# Side-chain changes in a nanobody against steroid delta-isomerase

A tryptophan on a loop is the most distinctive residue of this site on steroid delta-isomerase from Actinomycetes, a surface that also takes in helix and strand. The binder is a 116-residue nanobody. All structures and outcomes here come from computation rather than measurement.

Target sequence: MTVTREQVLAVVQSYCDLLTSGTAAQIADLYADDATVEDPLGADVLKGREAIQGFYATIEPLDRHGELKLVRATNNEAAFNFELTIKHANGGMVIAPIDVMTFDDNGKITSMRAFWTQDDIKQL

Starting nanobody: EVQLVESGGGLVQPGRSLTLSCAASGFDISEAVMGWYRQAPGKQRELVAAIYEDRTSYADSVKGRFTISRDNAKNSIYLQMNSLRPEDTALYYCAAFLLRNGTRYWGQGTQVTVSS

Backbone model:
């Protein structure tokens, strides 16, 4: 039994929601045990729960809001654009990556590749 | 021109304490998420602690034993490591995630070895 497109879309939405208020552990729970993250493309590829949770721990203390803007999905892959708004005392920033994810039959993310450069960051 | 310089590592007996320091230059630490990561041989780098403003985050394995802190005037962060265990042995890295450009920077690391 393969994962459905509807399940993939739900995980993508959950990912964006957790970027707003989730812990690093909650975000990492969306990933399969041996999943990979490359964010941005060209960075060292992170593998496994500890590395992935450590990566998301960077955003955990931030005043942040994640918003899904556009998603396209098959049964086992998705590409989506979202905005992550980070606020601080003197302004803020919005980063707007495109992420591509693959999924296993249980709906866990098996890989994530994020497409962005500094040109995709807007200062508020 | 961003630099992170760690210090304070060493060899200690189990149950003892160490304090690590990281001096930052080329940016103001108040504009970054600052953190400590560690890497044991054969493992990937893992989070130890992160700090931004008055908010902190810790790995489960160090909660209650380690404390991250910062001093904006000295542009530095610290890691107080209490009740050290042999499994805390690792190369400890200072890290900065600069909010202005989304870039992560790493120091060269300082070795902590916990052994009888």
């Amino acid at each position: 039994m393969t994962v459905t497109r509807e399940q993939v879309l739900a995980v993508v939405q959950s990912y964006c929601d957790l970027l707003t208020s989730g812990t690093a552990a909650q975000i990492a729970d969306l990933y399969a045990d041996d999943a990979t993250v490359e964010d941005p493309l060209g960075a060292d590829v992170l593998k496994g729960r500890e590395a992935i949770q450590g990566f998301y721990a960077t955003i955990e203390p931030l005043d942040r809001h994640g918003e899904l803007k556009l998603v396209r999905a098959t049964n086992n892959e998705a590409a989506f654009n979202f905005e992550l708004t980070i606020k601080h005392a003197n302004g803020g920033m919005v980063i707007a990556p495109i992420d591509v994810m693959t999924f296993d039959d249980n709906g866990k993310i098996t890989s994530m590749r994020a497409f962005w450069t500094q040109d995709d960051i807007k200062q508020l | 021109e961003v630099q992170l310089v760690e210090s304070g590592g060493g060899l200690v007996q189990p149950g003892r304490s160490l304090t690590l320091s990281c001096a930052a230059s080329g940016f103001d630490i108040s504009e970054a998420v600052m953190g400590w990561y560690r890497q044991a041989p054969g493992k990937q780098r893992e989070l130890v602690a992160a700090i931004y403003e008055d908010r902190t985050s810790y790995a489960d394995s160090v909660k209650g034993r380690f404390t991250i802190s910062r001093d904006n005037a000295k542009n530095s962060i610290y890691l107080q490591m209490n009740s050290l265990r042999p499994e805390d042995t690792a190369l400890y890295y200072c890290a900065a995630f600069l909010l202005r450009n989304g870039t992560r920077y790493w120091g060269q690391g300082t070795q902590v070895t916990v052994s009888s």

Numbering runs sequentially along each chain, with no antibody scheme applied. Each design makes one change to the reference, meaning the best design so far.

## G102W

Should G102W, in CDR3, go into the affinity-maturation round?

Yes; it is predicted to boost binding. Glycine only grazes target W116 and I121, whereas tryptophan lies against target I59, L62, L84, I86, M93, I95 and W116. Its large ring probably fills a hydrophobic pocket that glycine leaves empty. This design becomes the reference.

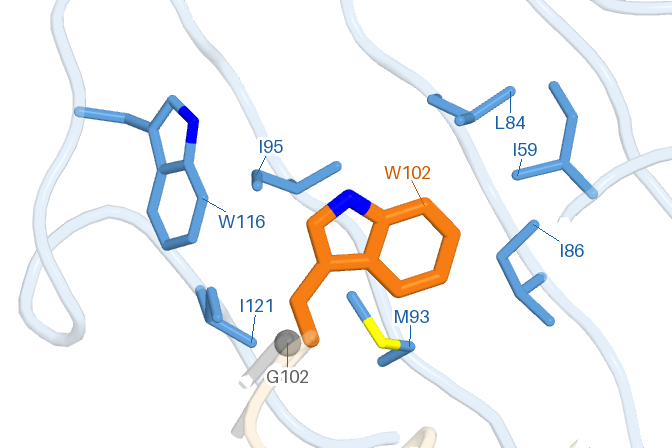
G102W, with the old residue gray, the new one orange and target residues, including I59, M93 and W116, blue. Each close-up shows one of several predicted models, with close polar atoms joined by dashes; the discussion ignores those that don't recur across predictions.

## R104S

Is the CDR3 variant R104S worth synthesizing if the goal is tighter binding?

No, it is expected to bind worse. Arginine hydrogen-bonds to target T58, while serine, probably too short to reach, finds no lasting partner. Binder W102 also loses its contact with target L62. R104 stays.

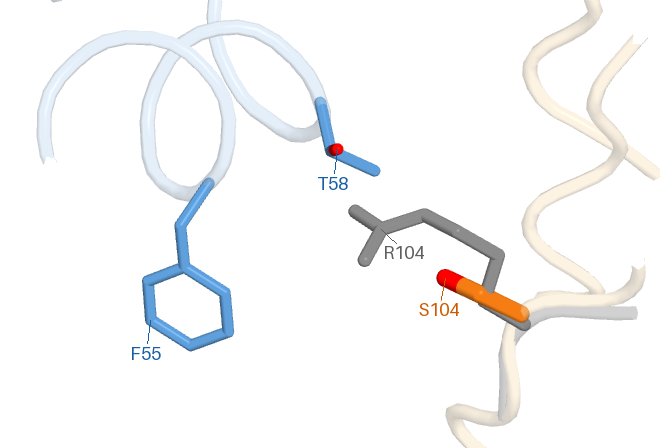
R104S beside target F55 and T58.

## S57Y

Is S57Y, in CDR2, bad news for binding?

No, it is very good news, with a large predicted gain. Serine's hydrogen bond to target E60 gives way to tyrosine packing on target A57, whose small side chain plausibly lets a broad ring rest on the helix. Binder L47 shifts from target A57 to G54, and target T58 loses a hydrogen bond from binder Y37 and packing from binder F97. The reference now carries G102W+S57Y.

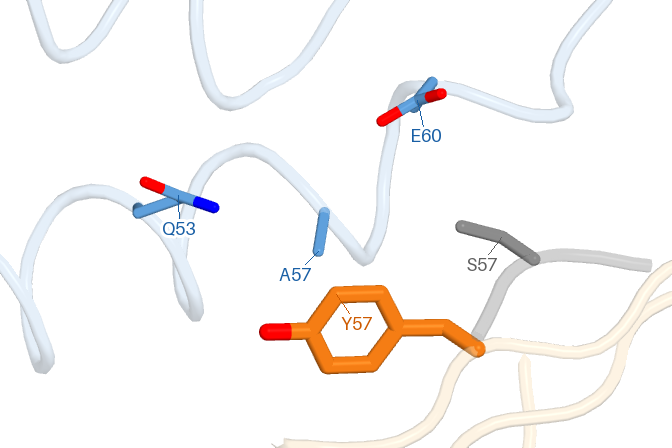
S57Y beside target Q53, A57 and E60.

## Y57R

How does Y57R compare with the reference in affinity?

It falls far short in the prediction. Arginine leaves target A57 to lie against E60 and form a salt bridge with it, and binder F97 regains target T58. A charge pair that must compete with water seems a poor substitute for the ring, so Y57 stays.

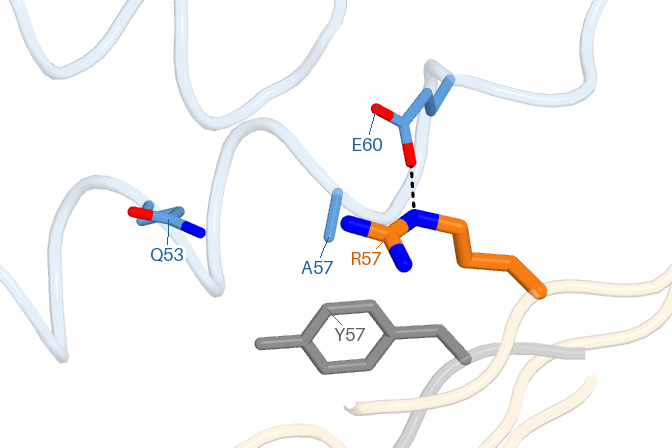
Y57R with target Q53, A57 and E60.

## W102V

Does W102V, in CDR3, leave the target bound more firmly than the reference does?

No, less firmly, as modelled. Valine touches target M93, W116 and I121 but gives up I59, L62, L84, I86 and I95. Although binder F97 returns to target T58, a small hydrophobic side chain apparently leaves too much of the pocket vacant. W102 is kept.

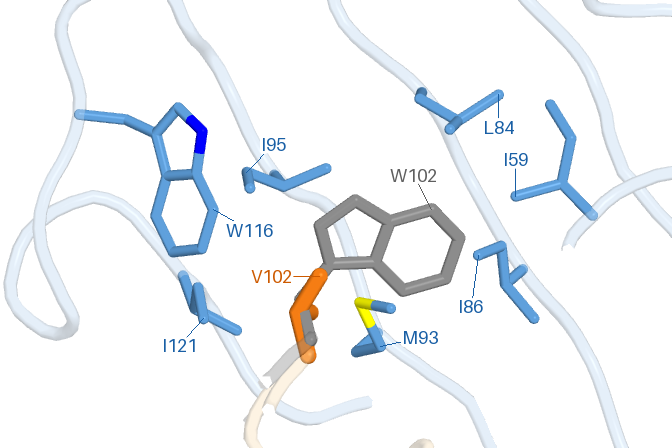
W102V among target I59, L84, I86, M93, I95, W116 and I121.

## Y57L

Does Y57L, in CDR2, belong in the affinity-maturation round?

No; it is predicted to undermine binding. Leucine still rests on target A57. Binder Y37 and F97 recover their contacts with target T58, while binder L47 loses target G54. A branched side chain may cover the helix less well than a flat ring, and tyrosine remains.

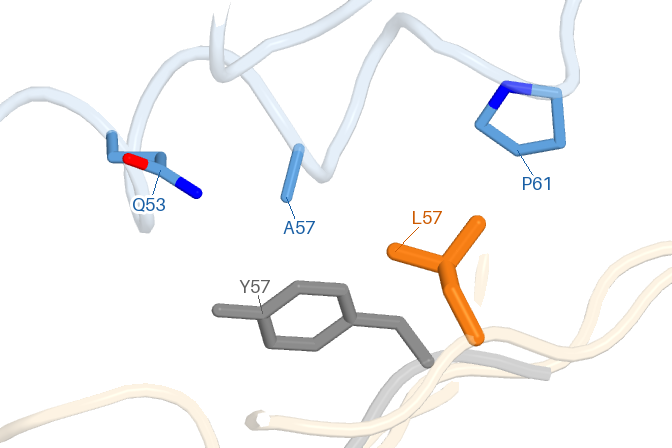
Y57L near target Q53, A57 and P61.

## Y57N

Is Y57N worth making for the sake of tighter binding?

No, its computed binding is weaker. Asparagine trades packing on target A57 for a hydrogen bond to that residue's backbone, and binder F97 picks up target T58. As with serine and arginine, a polar link appears to be worth less here than aromatic packing. The reference stands.

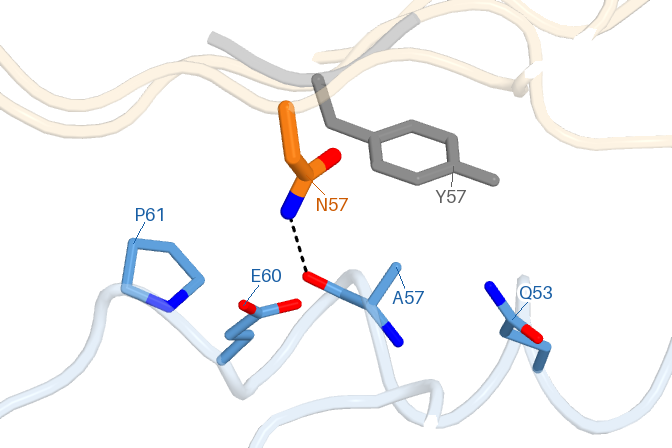
Y57N near target Q53, A57, E60 and P61.

## F97Y

Does F97Y, in CDR3, spell trouble for binding?

Yes, the predicted loss is large. In the reference, phenylalanine sits against target I59; tyrosine sits against T58 instead. Target T58 loses its packing with binder V33 and its hydrogen bond with binder R104, and binder W102 loses target L84. The added hydroxyl may not fit without displacing its neighbours. F97 stays.

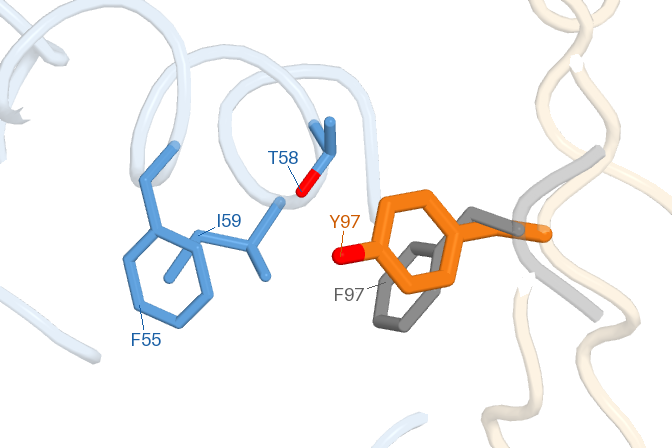
F97Y beside target F55, T58 and I59.

## Y52Q

Where does Y52Q, in CDR2, stand against the reference in affinity?

It is predicted to fall far below it. Both tyrosine and glutamine lie against target loop residues P61 and L62, so the contacts alone do not explain the drop. A flexible amide may suit these nonpolar residues less well than a rigid ring. Y52 is retained.

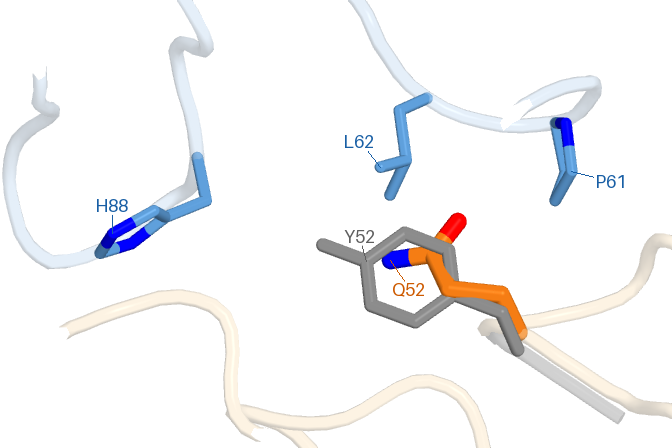
Y52Q beside target P61, L62 and H88.

## T103L

Is the target held more firmly with T103L, in CDR3?

Yes, more firmly, according to the prediction. Threonine's hydrogen bond to target Q118 is replaced by leucine packing on target W116, and binder F97 gains contact with target T58. Leucine probably extends the hydrophobic patch around binder W102. The reference becomes G102W+S57Y+T103L.

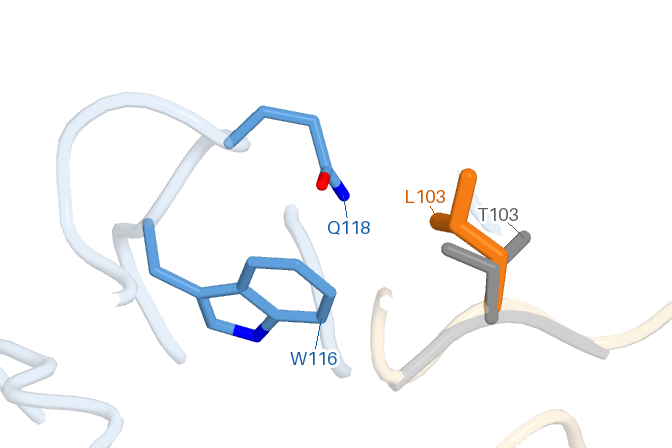
T103L beside target W116 and Q118.

## R104Y

Should affinity maturation include R104Y, in CDR3?

No; it is expected to weaken binding sharply. In this reference, arginine lies against target F55 as well as hydrogen-bonding to T58. Tyrosine keeps a bond to T58 but loses F55, and neighbouring binder L103 comes off target W116. The hydrogen bond alone seems insufficient, and arginine stays.

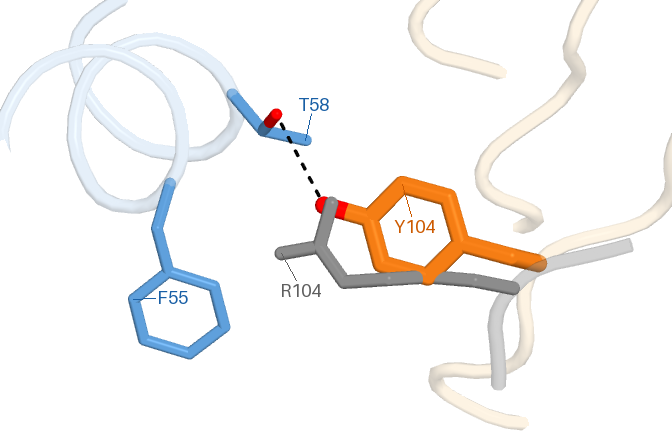
R104Y with target F55 and T58.

## Y52M

Would the CDR2 variant Y52M be worth synthesizing?

No, it is predicted to bind much worse. Methionine keeps target P61 and L62 and adds H88. Binder L47 gains target A57 and binder E53 bonds to the backbone of target A89, while binder F97 loses target T58. These contacts do not readily explain the decline, which may reflect the missing ring. The change is dropped.

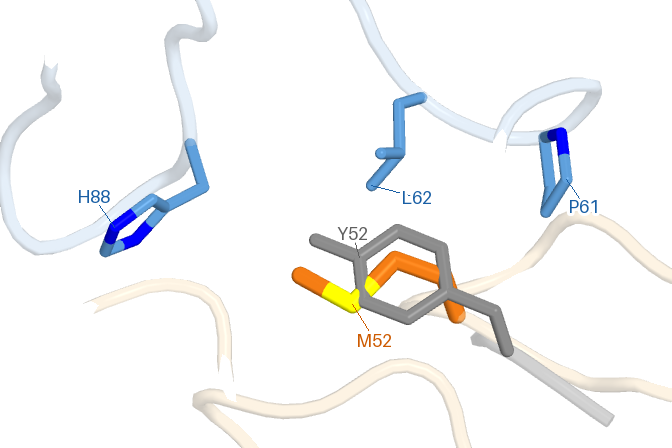
Y52M with target P61, L62 and H88.

## W102G

Is W102G, which restores the starting CDR3 glycine, bad news for binding?

Yes, modelled binding drops steeply. The extensive packing in the pocket dwindles to faint contact with target M93 and W116. Binder L103 gains target Q118, and binder F97 loses target T58. Even with binder Y57 and L103 present, the pocket seems to need filling, so W102 stays.

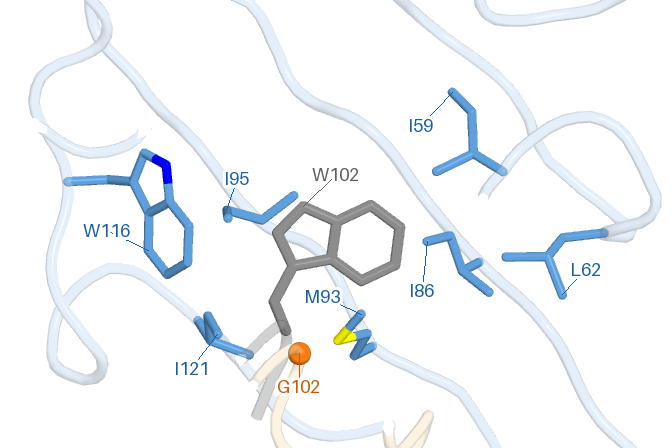
W102G among target I59, L62, I86, M93, I95, W116 and I121.

## R104Q

How does the CDR3 variant R104Q measure up to the reference?

Its predicted affinity is far lower. Glutamine only brushes target T58, losing both the hydrogen bond there and the packing on F55. Binder E31 also loses its hydrogen bond to target N90. Glutamine is polar but probably lacks the reach of arginine, which is kept.

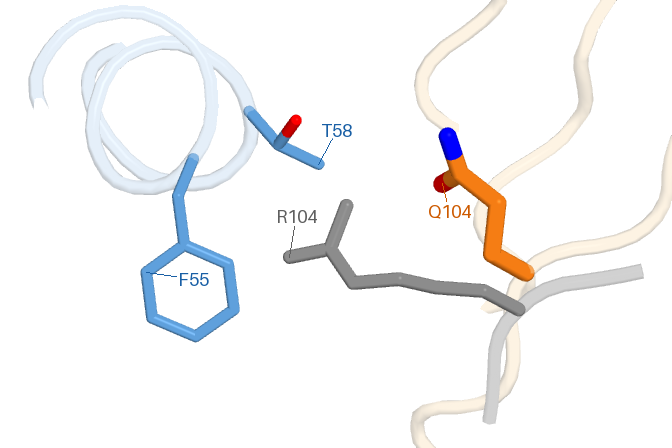
R104Q near target F55 and T58.

## Y52F

Does Y52F, in CDR2, give a firmer hold on the target?

No, the computed hold is weaker. Phenylalanine keeps the packing on target P61 and L62, and the loss is milder than with glutamine or methionine. The hydroxyl appears to contribute, though no contact shows how. Tyrosine stays.

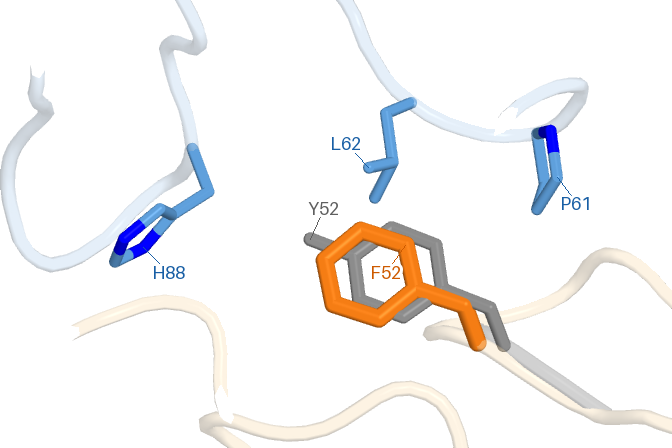
Y52F near target P61, L62 and H88.

## Y52V

Should Y52V go into the affinity-maturation round?

No; it is predicted to undermine binding badly. Valine still touches target P61 and L62, and binder L47 gains target A57, but binder E31 and F97 lose target N90 and T58, respectively. Valine probably cannot match the ring's broad face, and the reference is unchanged.

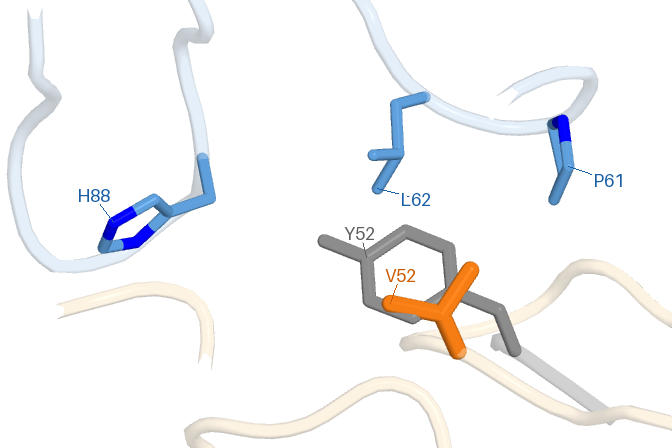
Y52V alongside target P61, L62 and H88.

## What this target wants from a binder

The best design overall is G102W+S57Y+T103L. It is predicted to bind far better than the start, and its interface is modelled with confidence.

Final nanobody: EVQLVESGGGLVQPGRSLTLSCAASGFDISEAVMGWYRQAPGKQRELVAAIYEDRTYYADSVKGRFTISRDNAKNSIYLQMNSLRPEDTALYYCAAFLLRNWLRYWGQGTQVTVSS

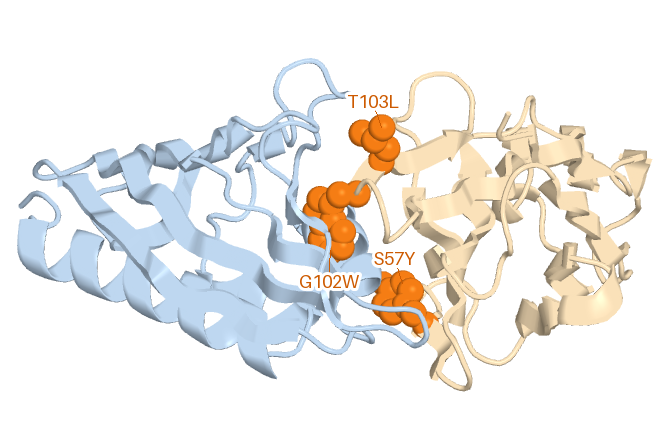
The final complex, with the target pale blue, the binder pale orange and the side chains changed by G102W+S57Y+T103L as orange spheres.

In CDR3, the predictions favor a large aromatic side chain, W102, in the pocket lined by target I59, L62, L84, I86, M93, I95 and W116, with nonpolar binder L103 also covering W116. Binder R104 suits the target helix, apparently because it combines packing on F55 with a hydrogen bond to T58. Nearby, binder position 97 does much better as phenylalanine than as tyrosine.

In CDR2, they favor tyrosine at both 52, against target P61 and L62, and 57, against target A57. Binder V33, R55, L99 and R100 also contact the target, but their importance is untested.

The predictions argue against small residues at binder position 102, against serine, glutamine or tyrosine at 104, and against giving up either CDR2 tyrosine, even for phenylalanine at 52. At binder positions 57 and 103, they favor well-fitted packing over the hydrogen bonds or salt bridge that other side chains offer.